Q: What chemical problem does this site on the M67 family peptidase from Anaerolineae bacterium pose?

A: It mixes exposed aromatic and aliphatic side chains with charged ones. A binder must cover the greasy parts while replacing the hydrogen bonds that polar groups lose when water is displaced. All structures and binding changes here are computed, not measured.

Q: The target is: MRSSRGIAVLIAEEKLEAIFEHARKAYPHECLGFLVGRFSGEGEVKDVRPARNLMEGTHDRYEMDPQDYLRLEEEIAGSGLEIVGFYHSHPDGQPCPSSFDLERAWEEYFYLIVSVRGGEEVEARLWRMERGGGGFREEEMNVGQS

The starting antibody Fv is: VH: EVQLQESGPSLVKPSQTLSLTCSVTGDSIINNDWSWIRKFPGNKLEYMGYISFPGKTKYHPSLKSRISITRDTSKNQHYLQLSSVTTEDTATYYCANLYNGYWGEGTLVTVSA VL: DIVLTQSPATLSVTPGDSVSLSCRASQSVFELLHWYQQKSHESPRLLIKYASTLESGIPSRFSGSGSGTDFTLSINSVETEDFGMYFCQQRLNNRWTFGGGTKLEIK

The predicted pose of the binder on its target:
Amino acid sequence: MRSSRGIAVLIAEEKLEAIFEHARKAYPHECLGFLVGRFSGEGEVKDVRPARNLMEGTHDRYEMDPQDYLRLEEEIAGSGLEIVGFYHSHPDGQPCPSSFDLERAWEEYFYLIVSVRGGEEVEARLWRMERGGGGFREEEMNVGQS
Amino acid sequence: EVQLQESGPSLVKPSQTLSLTCSVTGDSIINNDWSWIRKFPGNKLEYMGYISFPGKTKYHPSLKSRISITRDTSKNQHYLQLSSVTTEDTATYYCANLYNGYWGEGTLVTVSA
Amino acid sequence: DIVLTQSPATLSVTPGDSVSLSCRASQSVFELLHWYQQKSHESPRLLIKYASTLESGIPSRFSGSGSGTDFTLSINSVETEDFGMYFCQQRLNNRWTFGGGTKLEIK
């Protein structure tokens, strides 16, 4: 079936599709949102939440509204879940970290990057910023039903 | 307009902890990432670390065992602590928002017996 | 650490001269290279971000170029207020470092 590693980050198909729809709707601009879940094991994404991109009107950058992050953090406090990462889109680009992403990424968070070609064709890859400045490492996703 | 001001003692004895405050006006500190930088005699700048808007910290590896950056959002301040100082920690200390290019005025801290 | 080597260490010029200051990175930092000016008794001031983007309020006589490992700050027709220290800074991958500086001095 799949890799014998058994160490992929879990995400439900419907959550991934919600991210894709957000990316398509934002085209030709970058979209942004949060990944909510748990860091335990290889990681799990239980929910996804859109966020406002403060760099609205650009095609190659995003900026998170800190109030969106803090509001979500408060909302999920005590639930056993936490913000485990972020997603954003690269309109007509690659699902790989840009130099901007390399500058702004926080260690240990997951970054799901969605390529949106022509506003319709989507591809996503999952990345994690390594501790100690090692850069982004691609992570395997296990896409399932929840 | 965002303004930053460093405060704290100008003289610290070796082996003690250096503690500085950065007071921010003109914006809430939860809206940005905030850094500490120091300038040694001889004009060398060293990036020390930051605290992000969610409160996550990142430190220069050479300082990781001695540095702590914290904040108090109700006072709109963030803080630097550097433990076990030596005379080699004598420098002018700045707080900054490097992304927008805002720097405090700096405060000279001398470490001597 | 990514080492930024600035050259020359000191540059002596007459107002009206045009100059170029070099910053070389020990590995590629892409365009994540920024330039600061620091005059005597002042805080550093951001001049150029992302190698070539002029910061708001900075005179157009300043410009930046380069990518990867080799970067240049240019000042076209130096003015008396331009004398001071110039530092490059890289922001790649949580390992932010500054260059050793170039002192721009009169004469």
């Amino acid at each position: 079936m799949r890799s014998s590693r058994g160490i992929a980050v879990l995400i439900a198909e419907e959550k991934l599709e919600a991210i894709f729809e957000h990316a398509r709707k934002a085209y030709p601009h970058e979209c942004l949102g949060f990944l909510v879940g748990r860091f335990s094991g290889e990681g799990e994404v239980k929910d996804v939440r859109p966020a406002r991109n403060l760099m609205e009107g650009t095609h190659d950058r995003y900026e998170m509204d800190p109030q969106d992050y803090l509001r979500l953090e408060e909302e999920i406090a005590g639930s056993g879940l936490e913000i485990v990462g972020f997603y954003h889109s690269h309109p007509d680009g690659q699902p790989c970290p840009s130099s901007f992403d390399l500058e702004r990424a926080w260690e240990e968070y997951f970054y799901l990057i969605v390529s949106v070609r022509g506003g319709e064709e989507v591809e996503a890859r999952l990345w994690r910023m390594e501790r100690g400045g090692g850069g982004f490492r691609e992570e395997e996703m296990n896409v399932g039903q929840s | 307009e965002v303004q930053l001001q460093e405060s704290g003692p100008s003289l610290v004895k070796p082996s003690q902890t250096l503690s500085l405050t950065c007071s921010v006006t003109g914006d809430s500190i939860i809206n940005n990432d905030w850094s500490w930088i120091r300038k040694f005699p001889g004009n060398k700048l060293e990036y020390m670390g930051y605290i992000s808007f969610p409160g996550k910290t990142k430190y220069h590896p050479s300082l990781k065992s001695r540095i702590s950056i914290t904040r108090d959002t109700s006072k709109n301040q963030h803080y630097l602590q550097l433990s076990s100082v030596t005379t080699e920690d004598t420098a002018t200390y700045y707080c900054a928002n490097l992304y927008n290019g805002y720097w405090g005025e700096g405060t000279l801290v001398t470490v001597s017996a | 650490d990514i080492v930024l080597t600035q050259s020359p260490a000191t540059l002596s010029v007459t107002p009206g001269d045009s100059v170029s200051l070099s910053c070389r990175a020990s590995q590629s930092v892409f365009e994540l290279l920024h330039w600061y000016q620091q005059k005597s008794h002042e805080s550093p001031r951001l001049l150029i971000k992302y190698a070539s983007t002029l910061e708001s309020g900075i005179p157009s006589r300043f410009s930046g170029s380069g990518s990867g490992t080799d970067f240049t700050l240019s000042i076209n027709s130096v003015e008396t207020e331009d004398f001071g220290m110039y530092f490059c800074q890289q922001r790649l991958n949580n390992r932010w470092t500054f260059g050793g500086g170039t002192k721009l001095e009169i004469k």

How are residues named?

A: Numbering is sequential along each chain. Binder residues carry VH or VL, and unlabelled residues are the target's.

Q: The first step is I to Y at position 30 of VH, with E to V at position 31 of VL. Is that a predicted gain, loss or wash?

A: A large loss, with no reliable placement on the target. VH I30 rests against L70, and VL E31 hydrogen-bonds to S99. Tyrosine may crowd the former contact, and valine cannot make the latter.

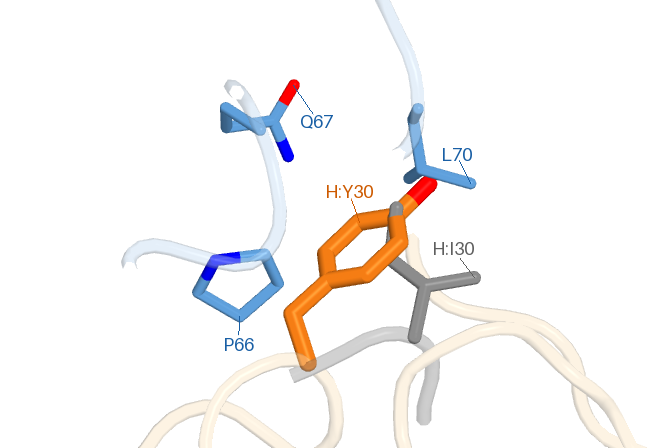
VH I to Y at position 30 near P66, Q67 and L70, with the old side chain gray, the new one orange and target residues blue. Only one of the repeated predictions is pictured each time, with dashes for its possible hydrogen bonds; the description keeps to bonds found in a majority of the models.

Q: What is the predicted effect of F to Q at position 53 of VH?

A: Strongly negative, and the binding geometry becomes uncertain. VH F53 lies against M64, P66, Y69 and W106. A polar amide is probably a poor substitute for a ring in that hydrophobic patch.

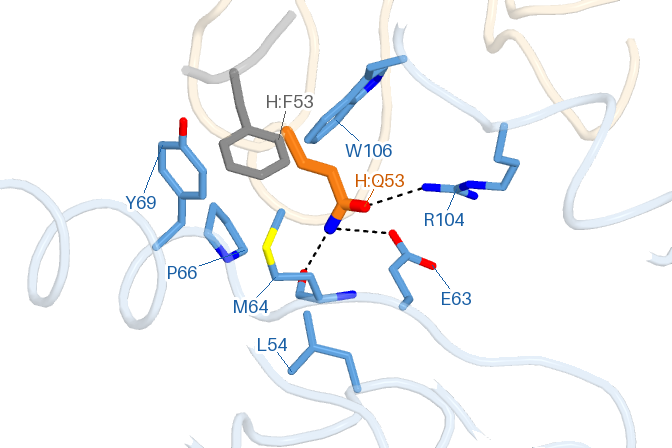
VH F to Q at position 53, with target residues including M64, P66, Y69 and W106.

Q: Is S to T at position 52 of VH, with L to K at position 32 of VL, a predicted improvement?

A: No, a long way backward, with no dependable docking. VH S52 touches W106, while VL L32 meets S99 and E103. Threonine's methyl may not fit, or burying lysine may be costly despite the nearby acid.

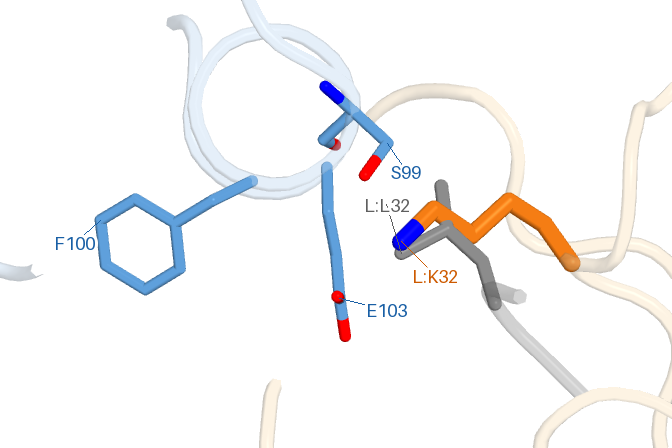
VL L to K at position 32, with S99, F100 and E103.

Q: With D to E at position 33 of VH and Y to D at position 50 of VL, would modelled binding stay the same?

A: No, it would fall sharply, and the arrangement is unresolved. VH D33 only grazes W106, but VL Y50 covers and hydrogen-bonds to E103. Aspartate there could repel that glutamate, though the VH mutation may contribute.

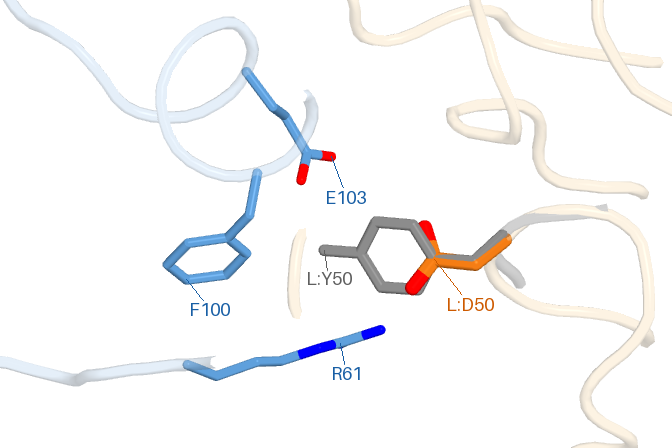
VL Y to D at position 50, overlaid on the earlier design's pose, with R61, F100 and E103.

Q: Are F to Y at position 30 and L to I at position 92, both in VL, likely to hurt?

A: No, predicted binding stays about level. VL Y30 keeps the L102 contact and adds S99, but VL I92 draws back from L102, and VL N93 loses its hydrogen bond to the G133 backbone. These may cancel, and the starting design remains the current lead.

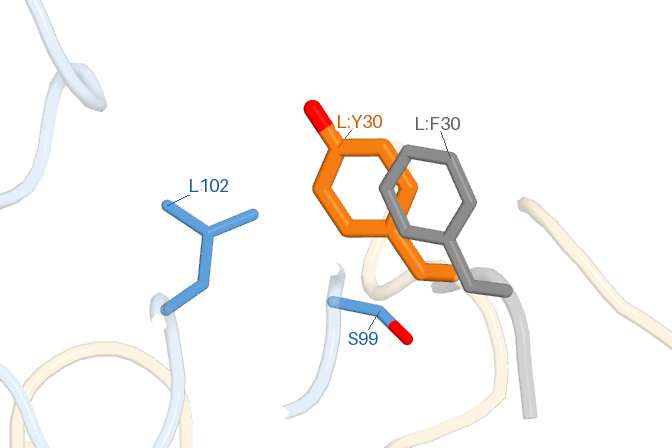
VL F to Y at position 30, with S99 and L102.

Q: Y to F at position 50 and L to F at position 92, both in VL: predicted gain, loss or wash?

A: A heavy loss. VL F50 meets F100 and E103 but lacks the hydroxyl that bonds to E103. VL F92 leaves L102 for G134 and G135, and VL N93 loses its bonds to the L102 and G133 backbones, suggesting a displaced loop.

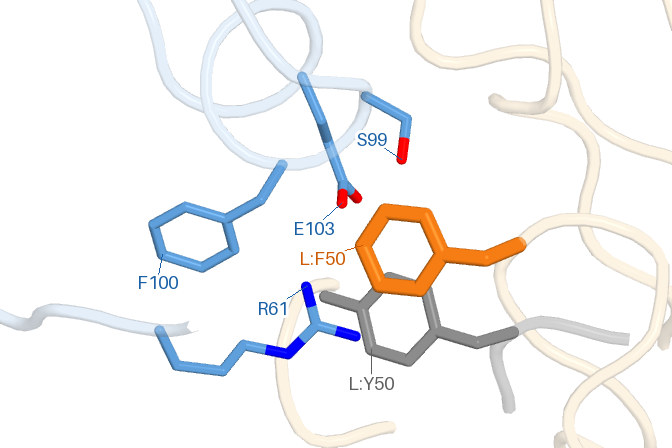
VL Y to F at position 50, with R61, S99, F100 and E103.

Q: How do F to I at position 53 and K to M at position 56, both in VH, affect predicted binding?

A: Very negatively, leaving no trustworthy complex. Isoleucine is hydrophobic but may not span the patch VH F53 covers. Replacing VH K56, which lies against Y109, also removes a charge, so the cause is ambiguous.

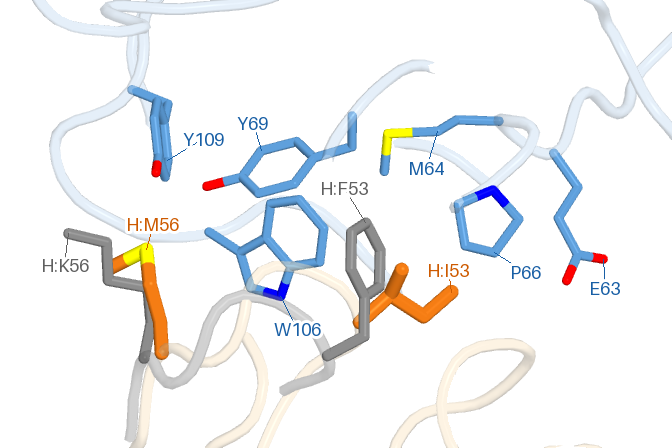
VH F to I at position 53 and K to M at position 56, with target residues including Y69, W106 and Y109.

Q: Is D to W at position 33 of VH, with R to I at position 91 of VL, expected to beat the current lead?

A: No, it falls far behind and cannot be placed with confidence. Isoleucine cannot reproduce VL R91's salt bridge to E103, and tryptophan may be too bulky where VH D33 skims W106.

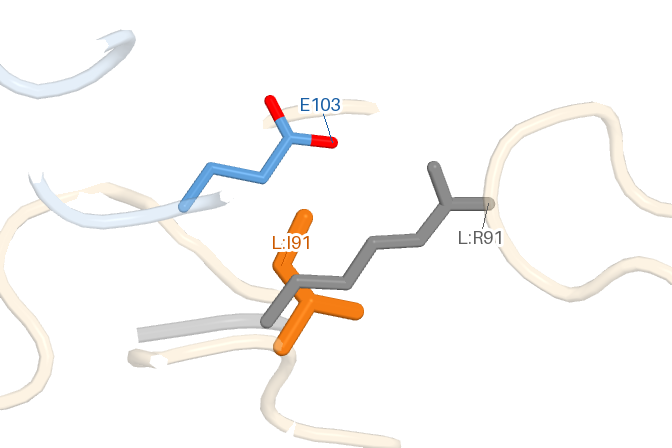
VL R to I at position 91, with E103.

Q: If K to S at position 58 of VH were the only difference, would predicted binding remain the same?

A: No, it would increase. The salt bridge to E107 becomes a serine hydrogen bond. VH D33 now presses against and hydrogen-bonds to W106, and VH Y99 bonds to the E103 backbone, although VL N93 loses its G133 bond. The shorter side chain may let the interface settle more closely. This becomes the current lead.

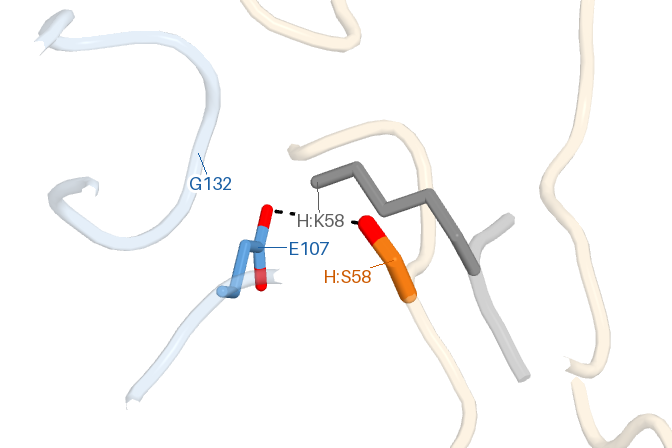
VH K to S at position 58, with E107 and G132.

Q: Are N to S at position 93 and N to Q at position 94, both in VL, likely to hurt?

A: Yes, predicted binding weakens. VL Q94 preserves a hydrogen bond to the A105 backbone, but VL S93 loses the backbone pairing with L102 and the G135 contact. VH D33 also fits less closely against W106. The asparagines may help shape their loop.

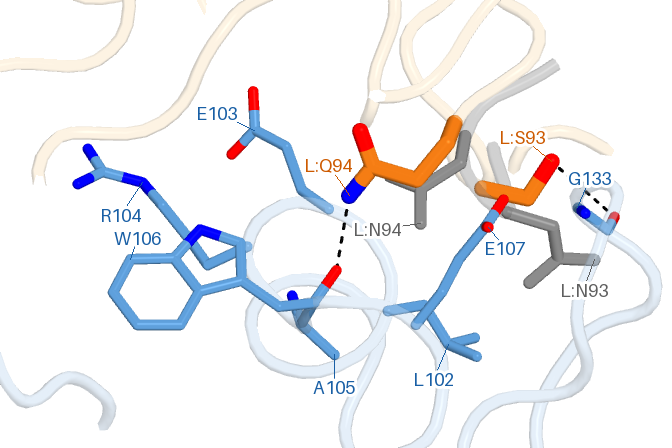
VL N to S at position 93 and N to Q at position 94, with target residues including L102, A105 and G133.

Q: F to R at position 53 of VH, with Y to R at position 50 of VL: predicted gain, loss or wash?

A: A loss. VH R53 keeps W106, forms a salt bridge with E63 and bonds to the M64 backbone, but gives up P66 and Y69. VL R50 loses E103 and sits near the like-charged R61. The new polar contacts apparently fail to compensate.

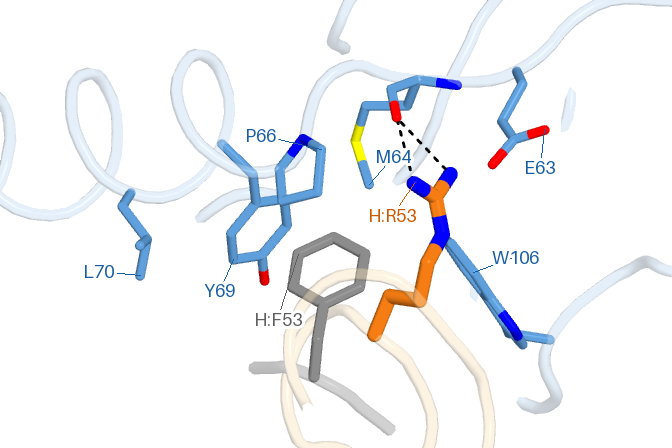
VH F to R at position 53, with target residues including E63, M64, Y69 and W106.

Q: What is the predicted effect of I to T at position 30 and P to F at position 54, both in VH?

A: Positive. VH T30 keeps L70 and adds a hydrogen bond from its backbone to Q67. VH F54 retains Y69 and W106 and reaches Y109, plausibly filling out the aromatic cluster. VH F53 trades M64 for L70, and VH S52 leaves W106. Either mutation may drive the gain, and both join the current lead.

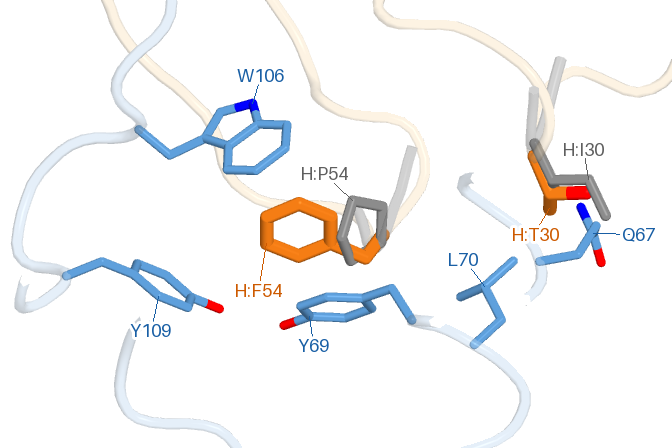
VH I to T at position 30 and P to F at position 54, with Q67, Y69, L70, W106 and Y109.

Q: Are R to K at position 91 and R to F at position 95, both in VL, a predicted improvement?

A: No, roughly equal, so neither is kept. VL K91 still touches E103 without the salt bridge, and VL F95 lies along G132 and G133 as arginine does. VL N93 regains its G133 bond, perhaps offsetting bonds lost from VL H34 to E103 and VH T30 to Q67.

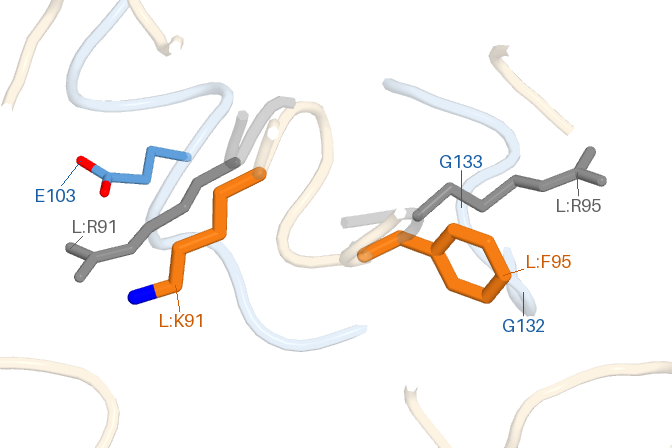
VL R to K at position 91 and R to F at position 95, with E103, G132 and G133.

Q: With only Y to H at position 50 of VL, would modelled binding stay the same?

A: Yes, roughly, and the current lead stands. Histidine covers less of E103 but still hydrogen-bonds to it, suggesting the bond matters more than the larger ring.

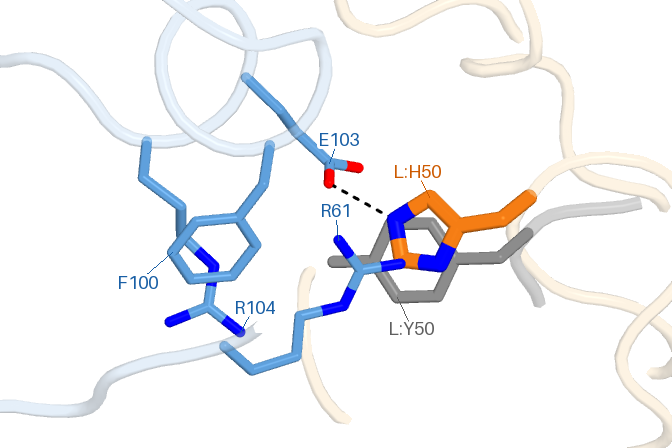
VL Y to H at position 50, with R61, F100, E103 and R104.

Q: Is L to A at position 32 of VL likely to hurt?

A: No, predicted binding hardly moves, and leucine stays. Alanine only brushes S99 and E103, while VH K56 gains contact with E107 and VH Y99 loses contact with E103. Leucine's bulk seems dispensable.

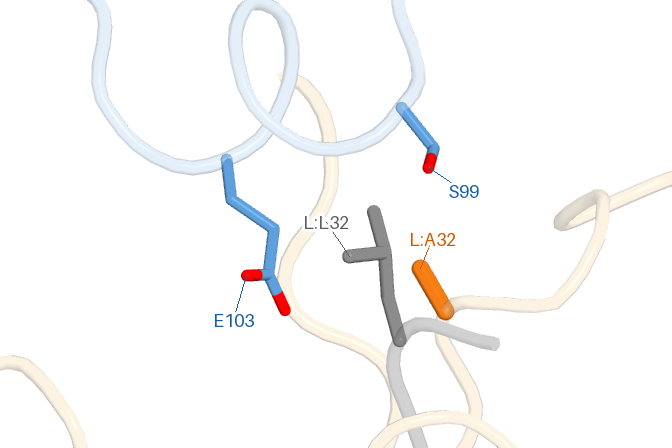
VL L to A at position 32, with S99 and E103.

Q: Y to W at position 50 of VH, with R to Y at position 91 of VL: predicted gain, loss or wash?

A: A large loss. VH W50 still meets W106 and VL Y91 still meets E103, but the salt bridge disappears. So do hydrogen bonds from VH D33 to W106, VH S58 to E107 and VL H34 to E103. The bulkier rings may disturb this network.

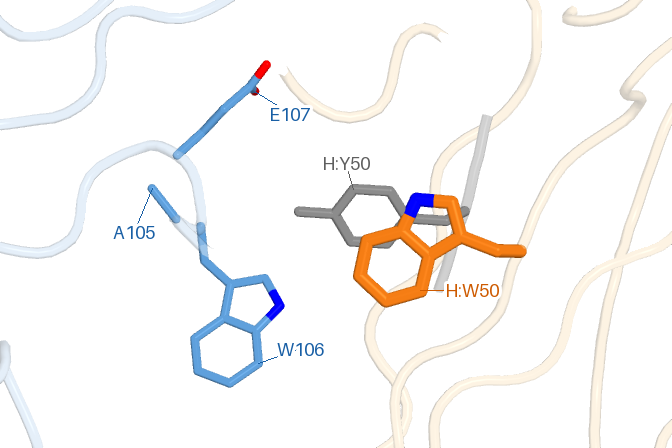
VH Y to W at position 50, with A105, W106 and E107.

Q: What is the predicted effect of L to Q at position 98 of VH, with F to Y at position 30 of VL?

A: Positive, and both are kept. Neither residue at VH 98 contacts the target consistently, and VL Y30 meets S99 and L102 just as phenylalanine does in the current lead. Elsewhere, VL N93 gains M129 and a G133 backbone bond, and VL N94 pairs with the L102 backbone. The mutated residues' own contacts do not explain the gain, and neither can take sole credit.

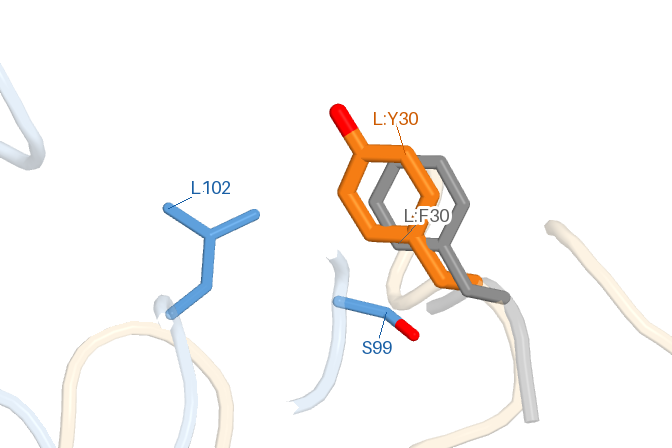
VL F to Y at position 30, with S99 and L102.

Q: Which design is best overall?

A: That one, with VH T30, F54, S58 and Q98 and VL Y30. Its modelled interface is confident, and its predicted binding is far better than the start's.

Its sequence is: VH: EVQLQESGPSLVKPSQTLSLTCSVTGDSITNNDWSWIRKFPGNKLEYMGYISFFGKTSYHPSLKSRISITRDTSKNQHYLQLSSVTTEDTATYYCANQYNGYWGEGTLVTVSA VL: DIVLTQSPATLSVTPGDSVSLSCRASQSVYELLHWYQQKSHESPRLLIKYASTLESGIPSRFSGSGSGTDFTLSINSVETEDFGMYFCQQRLNNRWTFGGGTKLEIK

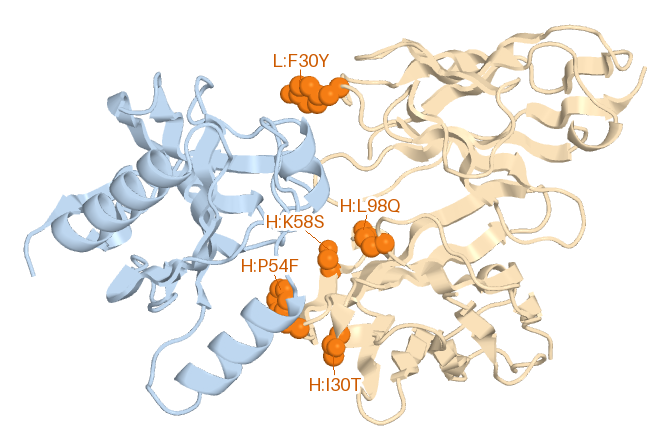
The whole final complex, with the target pale blue, the binder pale orange and side chains that differ from the start as orange spheres.

Q: What does this target want from a binder?

A: The predictions favor aromatic rings at VH 53 and 54, together covering P66, Y69, L70, W106 and Y109. Around them, they favor modest polar side chains: VH T30 by Q67, VH D33 at W106 and VH S58 at E107.

E103 appears to want a hydrogen-bond donor at VL 50, tyrosine or histidine, and a positive residue at VL 91, although the salt bridge itself can lapse. VL L92, N93 and N94 are best retained along L102 and the nearby backbone, while VL 32 tolerates alanine.

The predictions argue most directly against trading VH F53 for a polar side chain. Based on paired mutations, they also caution against charge at VL 50, uncharged residues at VL 91, and bulkier rings at VH 33, VH 50 or VL 92.